# Swapping side chains on a minibinder for a squalene/phytoene synthase family protein

The starting design was a 64-residue helical minibinder aimed at a squalene/phytoene synthase family protein from Betaproteobacteria, possibly just one domain of it. All structures and binding effects here came from computer prediction, not from lab measurements.

Target: DKMGLALQLTNIIRDVGEDARQGRIYLPIEEMQKFDVPANVIMQCKPTDNFAKLMQFQVDRARETYREAMLLLPAADKKSQKVGLIMSAIYYALLNEIDRDGAQNVLTYKIAIPSPRKKRIALKTWLFGFKP

Starting binder: SRREILMEMIDLFEEAMIKSPKNDKEQMKLVIQYVKIAQKADTEEEMIAVKEEFRRKLEEFLQQ

Predicted complex (target, then binder):
């Protein structure tokens, strides 16, 4: 579903550098070509301006996917799926931190949300829902 | 507003976990307890009183 796609996109973004060090790229080849980002830029950890533009595109699409997922989610399911929405809210916060830090930096290091902030997000989502 | 008071309680909870991470399970139990009490309060003044009692209870963990 759309929410699963949003979570998958967030994981792909977060892990670009880690995946590259393991010999893998999960970004779509067509989009790498569109932004003129050859695989060796990623594999050699050499972030270029074009890589930064590619990653901003990835972040923007992921953010829109969260919004679309929530628009499609029936109101009755929002109550029954609160545990899943808590996970979604935490991943959305991770996406926002990647964006704030500079999405090209995922090539160099992996961002995580500290445990107190995760628990704050969980409680806020439990009380007020997830609103990307 | 009632929402703002609840958000202040959430903020107090996060701050307490940062200051005293070893007590995170007890702090979670406490915030759930006090949020439920605050949600049942009839007035914002009562909600604020619940929030302030919650703050005092959280401060006890900082002394451990």
């Amino acid at each position: 579903d759309k929410m699963g796609l949003a979570l998958q996109l967030t994981n792909i973004i977060r892990d670009v550098g880690e995946d590259a060090r393991q010999g893998r790229i999960y970004l779509p080849i067509e989009e790498m070509q569109k932004f003129d980002v050859p695989a060796n830029v990623i594999m050699q950890c050499k972030p270029t301006d074009n890589f930064a533009k590619l990653m901003q595109f990835q972040v923007d699409r992921a953010r829109e996917t969260y919004r679309e997922a929530m628009l499609l989610l029936p109101a009755a399911d929002k109550k029954s799926q609160k545990v899943g929405l808590i996970m979604s809210a935490i991943y959305y916060a991770l996406l926002n931190e990647i964006d704030r830090d500079g999405a090209q930096n995922v090539l160099t290091y992996k961002i995580a949300i500290p445990s107190p902030r995760k628990k704050r997000i969980a409680l806020k989502t439990w009380l007020f829902g997830f609103k990307p | 507003s009632r929402r703002e008071i609840l958000m202040e309680m959430i903020d107090l909870f996060e701050e307490a976990m940062i200051k005293s991470p070893k007590n995170d399970k007890e702090q979670m139990k406490l915030v759930i307890q006090y949020v439920k009490i605050a949600q049942k309060a009839d007035t914002e003044e009562e909600m604020i009183a619940v929030k302030e009692e919650f703050r005092r209870k959280l401060e006890e963990f900082l002394q451990q």

The binder sat against a target helix running from Pro116 to Phe128, which mixes basic and hydrophobic side chains. On binder helix 1, Arg3, Leu6 and Met7 met target Phe128, while Ile10 nestled among Arg120, Leu123, Lys124 and Leu127. Binder Phe13 lay against Lys119 and Leu123, and Met17 and Ile18 covered Pro116. Binder Asp11 formed a salt bridge with Arg120, and Glu14 with both Arg117 and Arg120.

From binder helix 2, Asp24 and Met28 reached target Lys119, Val31 touched Leu123, and Val35 touched Leu127. Each round's swaps were made on the current lead, meaning the best design so far, and judged against it.

## Round 1: Asp11 to His, Glu14 to Arg

With these swaps, predicted binding got far worse. The model could not place the binder reliably. Both acids had paired with target arginines, so the likely trouble was losing those salt bridges while bringing a positive charge to an already positive patch.

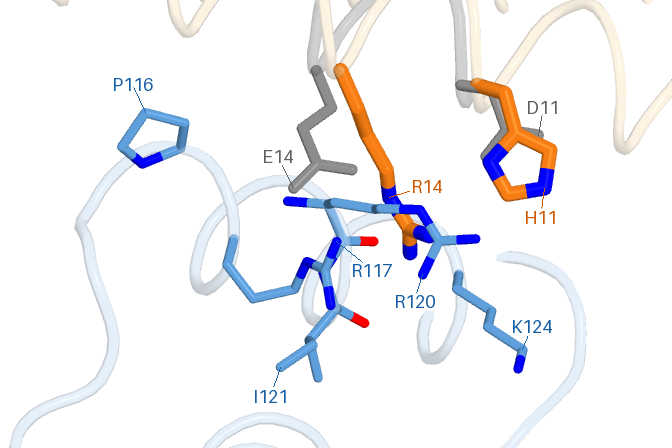
Asp11 to His and Glu14 to Arg laid onto the earlier pose near Arg117 and Arg120, with old side chains gray, new ones orange and target residues blue. Throughout, dashed lines are the polar contacts of just the one model drawn; the text counts only contacts that most of the models share.

## Round 2: Leu6 to Tyr, Met7 to Glu

Once this pair was in, the modelled hold loosened greatly. Tyr6 reached target Leu127 as well as Phe128, but Glu7 only grazed Lys124 and Phe128, where methionine had rested snugly. Binder Glu14 also lost its packing against Pro116 and Arg117, though Val35 picked up Trp126. A charged group may have been a poor substitute for methionine's greasy chain.

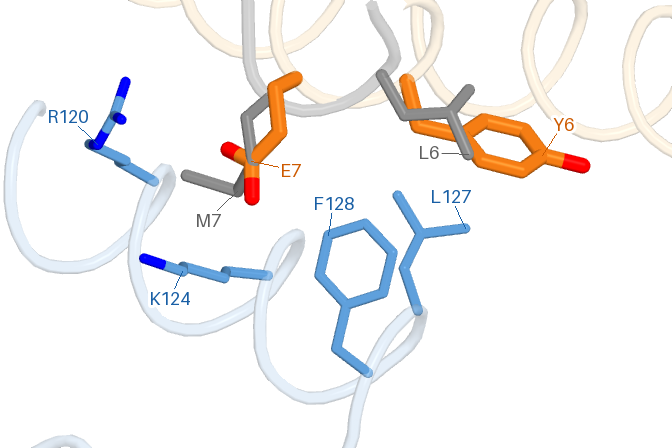
Leu6 to Tyr and Met7 to Glu beside target Lys124, Leu127 and Phe128.

## Round 3: Leu6 to Ile, Met28 to Leu

On the prediction, these swaps made binding much weaker. Ile6 still met target Phe128, but Leu28 lost methionine's contact with Lys119, and binder Ile10 came away from Lys124 and Leu127. Even with hydrophobicity preserved, different branching and reach apparently disturbed the fit.

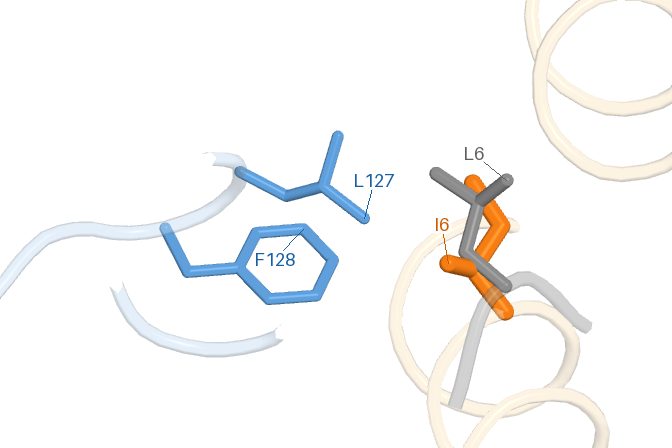
Leu6 to Ile next to target Leu127 and Phe128.

## Round 4: Met17 to Leu, Asp24 to Ser

Here predicted binding got better, and the variant became the current lead. Leu17 kept methionine's contacts with target Pro116 and Lys119, while Ser24 gave up a salt bridge and merely brushed Lys119. Leucine suits helices and is less flexible than methionine, which may have helped, but neither swap was tried alone.

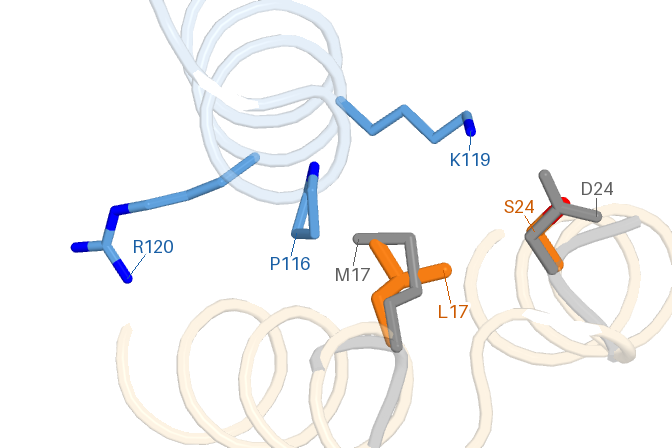
Met17 to Leu and Asp24 to Ser near target Pro116 and Lys119.

## Round 5: Arg3 to Glu, Glu14 to Asp

With both present, the computed grip slackened drastically. No dependable binding arrangement emerged. Arg3 had rested on target Phe128, and Glu14 had bridged Arg117 and Arg120. Aspartate keeps the charge but is one carbon shorter, so reach may have mattered, as may the loss of Arg3.

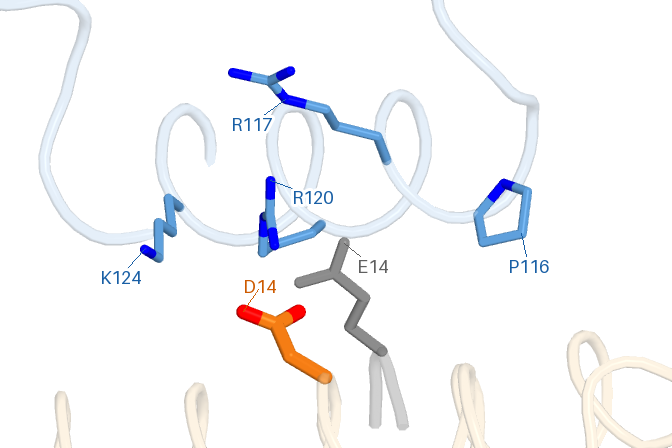
Glu14 to Asp near target Pro116, Arg117 and Arg120.

## Round 6: Met7 to Tyr, Glu14 to Trp

The model had these swaps weakening binding sharply. It found no convincing way to dock the binder. Tryptophan could not replace Glu14's salt bridges, and tyrosine may have been too rigid for Met7's spot against target Lys124 and Phe128.

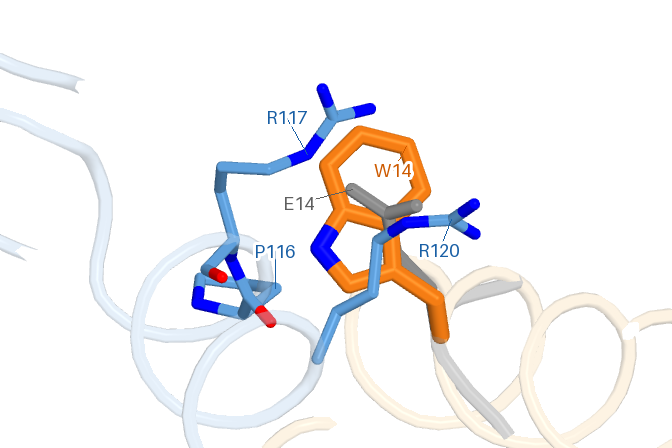
Glu14 to Trp laid onto the earlier pose by target Pro116, Arg117 and Arg120.

## Round 7: Asp11 to Glu, Lys36 to Tyr

For this pair, predicted binding fell a long way. The binder's position became uncertain. Asp11 had paired with target Arg120, and Lys36, on helix 2, had leaned on Trp126. The longer acid might have spoiled the salt bridge geometry, or the new ring might have crowded the tryptophan.

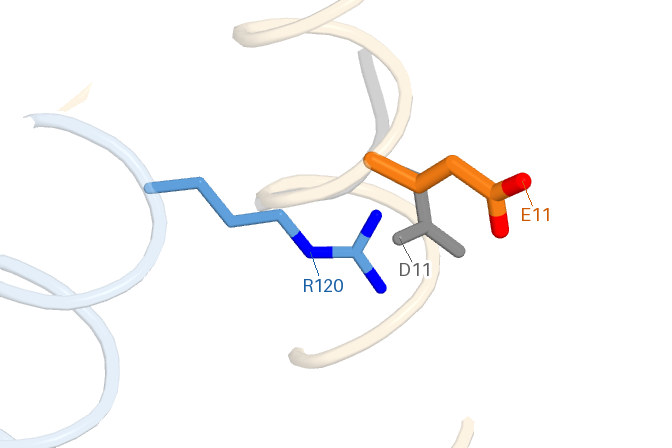
Asp11 to Glu beside target Arg120.

## Round 8: Ile10 to Val, Ser24 to Thr

With these in place, the expected hold loosened. Val10 kept target Arg120 and Leu123 but no longer reached Lys124 or Leu127. Thr24 made fuller contact with Lys119 than serine had. Trimming a carbon from the middle of the interface probably cost more than that edge contact returned.

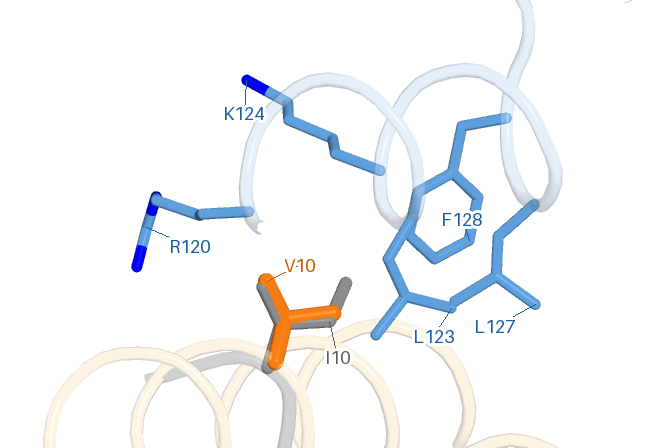
Ile10 to Val among target Arg120, Leu123, Lys124 and Leu127.

## Round 9: Glu14 to Pro, Val35 to Ile

By this prediction, the swaps left binding far weaker. There was no trustworthy complex to inspect. Proline removed the acid facing target Arg117 and Arg120, and it also tends to break helices. Any effect of enlarging Val35 against Leu127 could not be separated out.

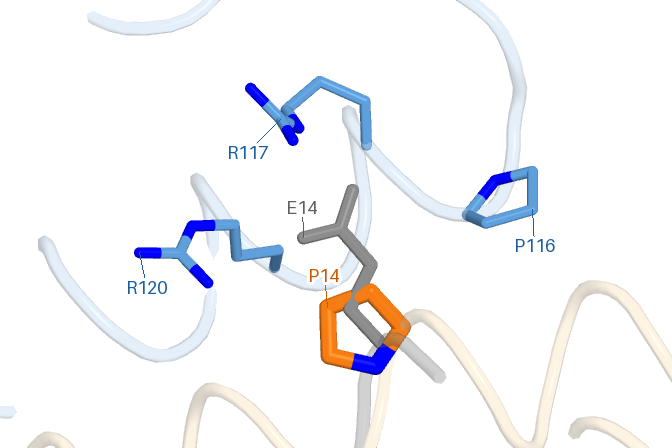
Glu14 to Pro laid onto the earlier pose near target Arg117 and Arg120.

## Round 10: Asn23 to His, Ala38 to Val

When it came to these swaps, modelled binding improved, and they joined Leu17 and Ser24 in the current lead. Neither loop position 23 nor position 38 on helix 2 touched the target consistently, before or after. The contacts don't explain the gain, though an effect on the binder's own fold is possible.

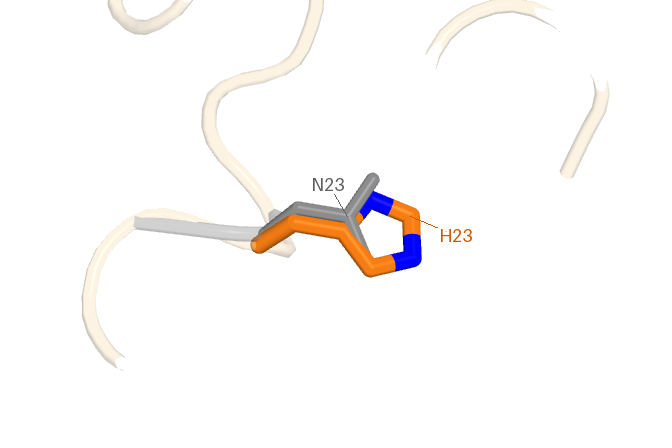
Asn23 to His, with no target residue close enough to be drawn.

## Round 11: Lys36 to Asn, Gln63 to Asn

Given this pair, the predicted grip held about steady, so the current lead stayed. Asn36 only skimmed target Trp126, where lysine had packed, and position 63 on helix 3 made no lasting contact either way. Close packing from position 36 therefore looked dispensable.

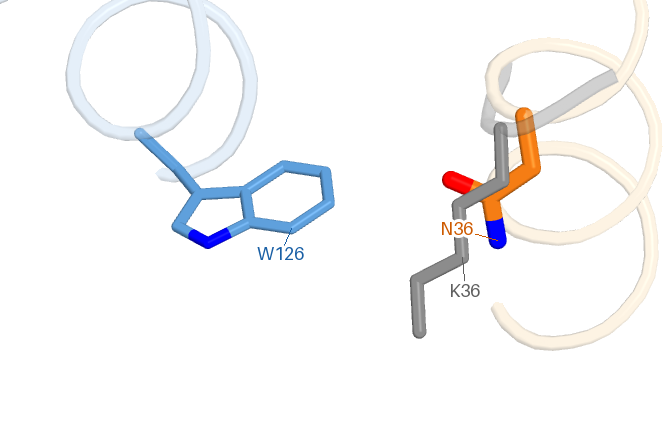
Lys36 to Asn next to target Trp126.

## Round 12: Leu6 to Ile, Asp11 to Ile

The calculation made binding much weaker with these swaps. The binder sat differently, with position 6 moving from target Phe128 to Trp126, and Ile11 lying against Lys118 and Lys119. Isoleucine cannot form Asp11's salt bridge to Arg120, which may have helped set the original orientation.

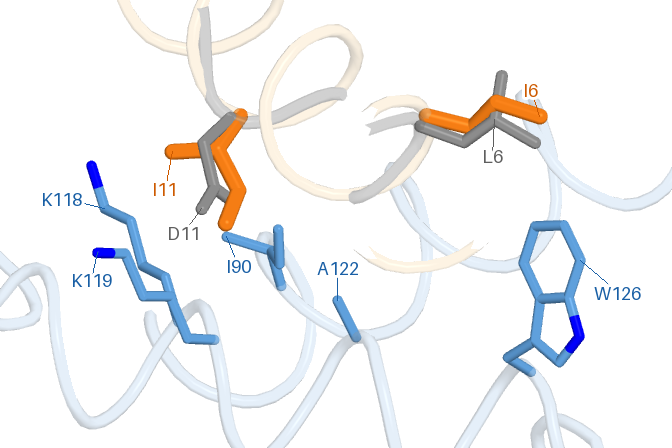
Leu6 to Ile and Asp11 to Ile, with the old binder laid onto the new pose near target Lys118, Lys119 and Trp126.

## Round 13: Arg3 to Glu, Ile10 to Glu

For these two, computed binding got far worse. The model settled on no credible placement. Glu10 put a charge where isoleucine had fitted against target Leu123 and Leu127, probably a costly move despite the basic neighbours. Arg3, which had touched Phe128, was lost as well, so the cause stayed ambiguous.

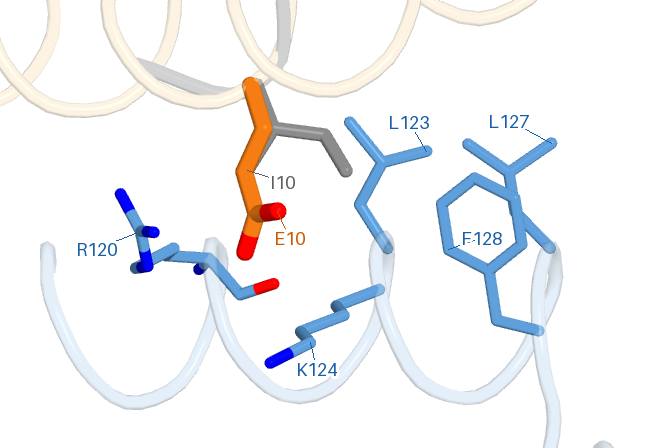
Ile10 to Glu laid onto the earlier pose among target Arg120, Leu123, Lys124 and Leu127.

## Round 14: Leu6 to Tyr, Leu17 to Ser

Carrying both swaps, the binder had a far looser predicted hold. It shifted to another site, where Tyr6 hydrogen-bonded to the backbone of target Val83 and Gly84 and lay against Ile86 and Met87. Ser17 just brushed the target's Arg14. Losing leucine against both Phe128 and Pro116 plausibly undermined the original site at each end.

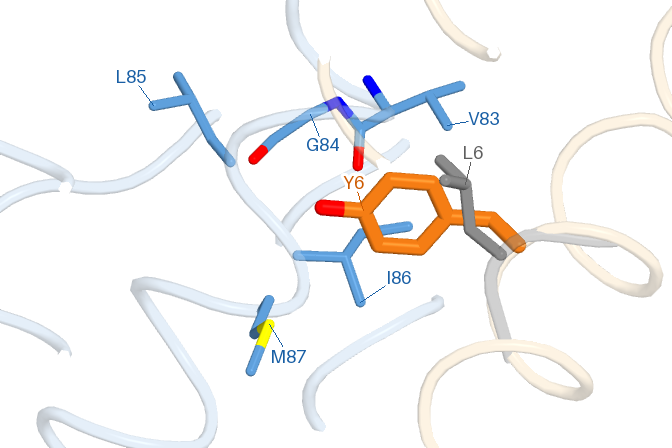
Leu6 to Tyr, with the old binder laid onto the new pose by target Val83, Gly84, Ile86 and Met87.

## Round 15: Ile18 to Leu, Ile32 to Tyr

On the model's reading, this pair weakened binding greatly. Leu18 still touched target Pro116, and Tyr32 on helix 2 pressed against Trp126, which isoleucine had only grazed. Nothing in those contacts accounts for the drop.

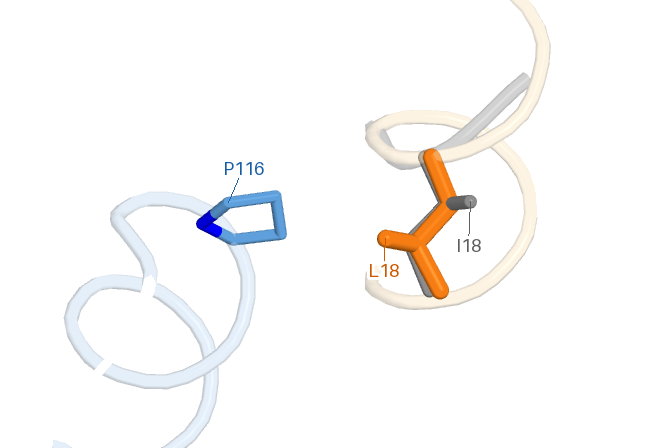
Ile18 to Leu beside target Pro116.

## Round 16: Glu14 to Tyr, Ile18 to Phe

With these aromatics, predicted binding dropped steeply. The docking was again too uncertain to read. Tyr14 removed the charge that had paired with target Arg117 and Arg120, and Phe18 may have been too bulky beside Pro116.

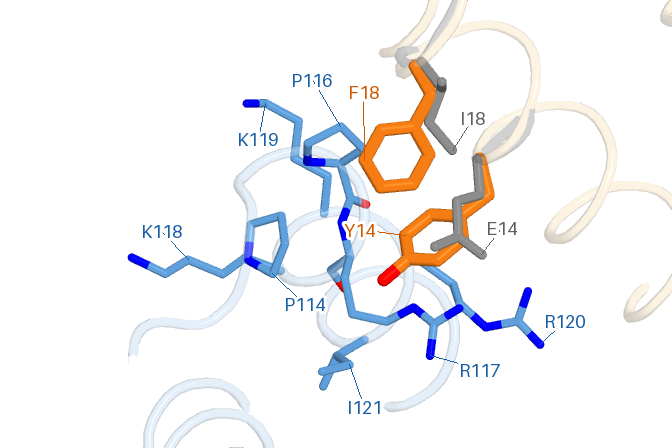
Glu14 to Tyr and Ile18 to Phe laid onto the earlier pose near target Pro116, Arg117 and Arg120.

## The resulting design

The best design came from round 10 and carried Met17 to Leu, Asn23 to His, Asp24 to Ser and Ala38 to Val. It was predicted to bind far better than the start, with a confidently modelled interface.

Final binder: SRREILMEMIDLFEEALIKSPKHSKEQMKLVIQYVKIVQKADTEEEMIAVKEEFRRKLEEFLQQ

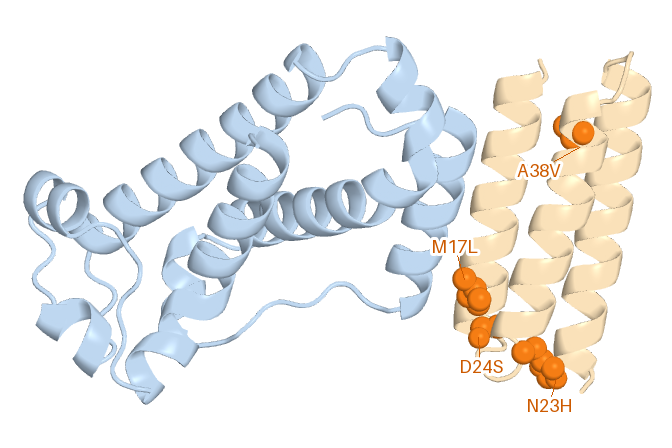
The whole final complex, with the target pale blue, the binder pale orange and the side chains that differ from the start as orange spheres.

## What this target wants

The predictions favored acids facing the target's arginines: Asp11 for Arg120, and Glu14 for Arg117 and Arg120. Every variant replacing either fared far worse, even with the other acid, although each carried a second swap. Asp24's salt bridge to Lys119, by contrast, could be given up.

Around those acids, they favored closely fitted hydrophobic side chains. That meant binder Ile10 in the middle against Leu123 and Leu127, Leu6 and Met7 on Phe128, and Leu17 and Ile18 on Pro116. Binder Arg3, Phe13, Met28, Val31 and Val35 completed the surface.

The models argued against shrinking or charging position 10, making positions 7 or 17 small or charged as Glu7 and Ser17 did, putting proline in helix 1, and adding aromatic bulk at the interface. They left most room for change at the margins, at binder positions 23, 24, 36, 38 and 63.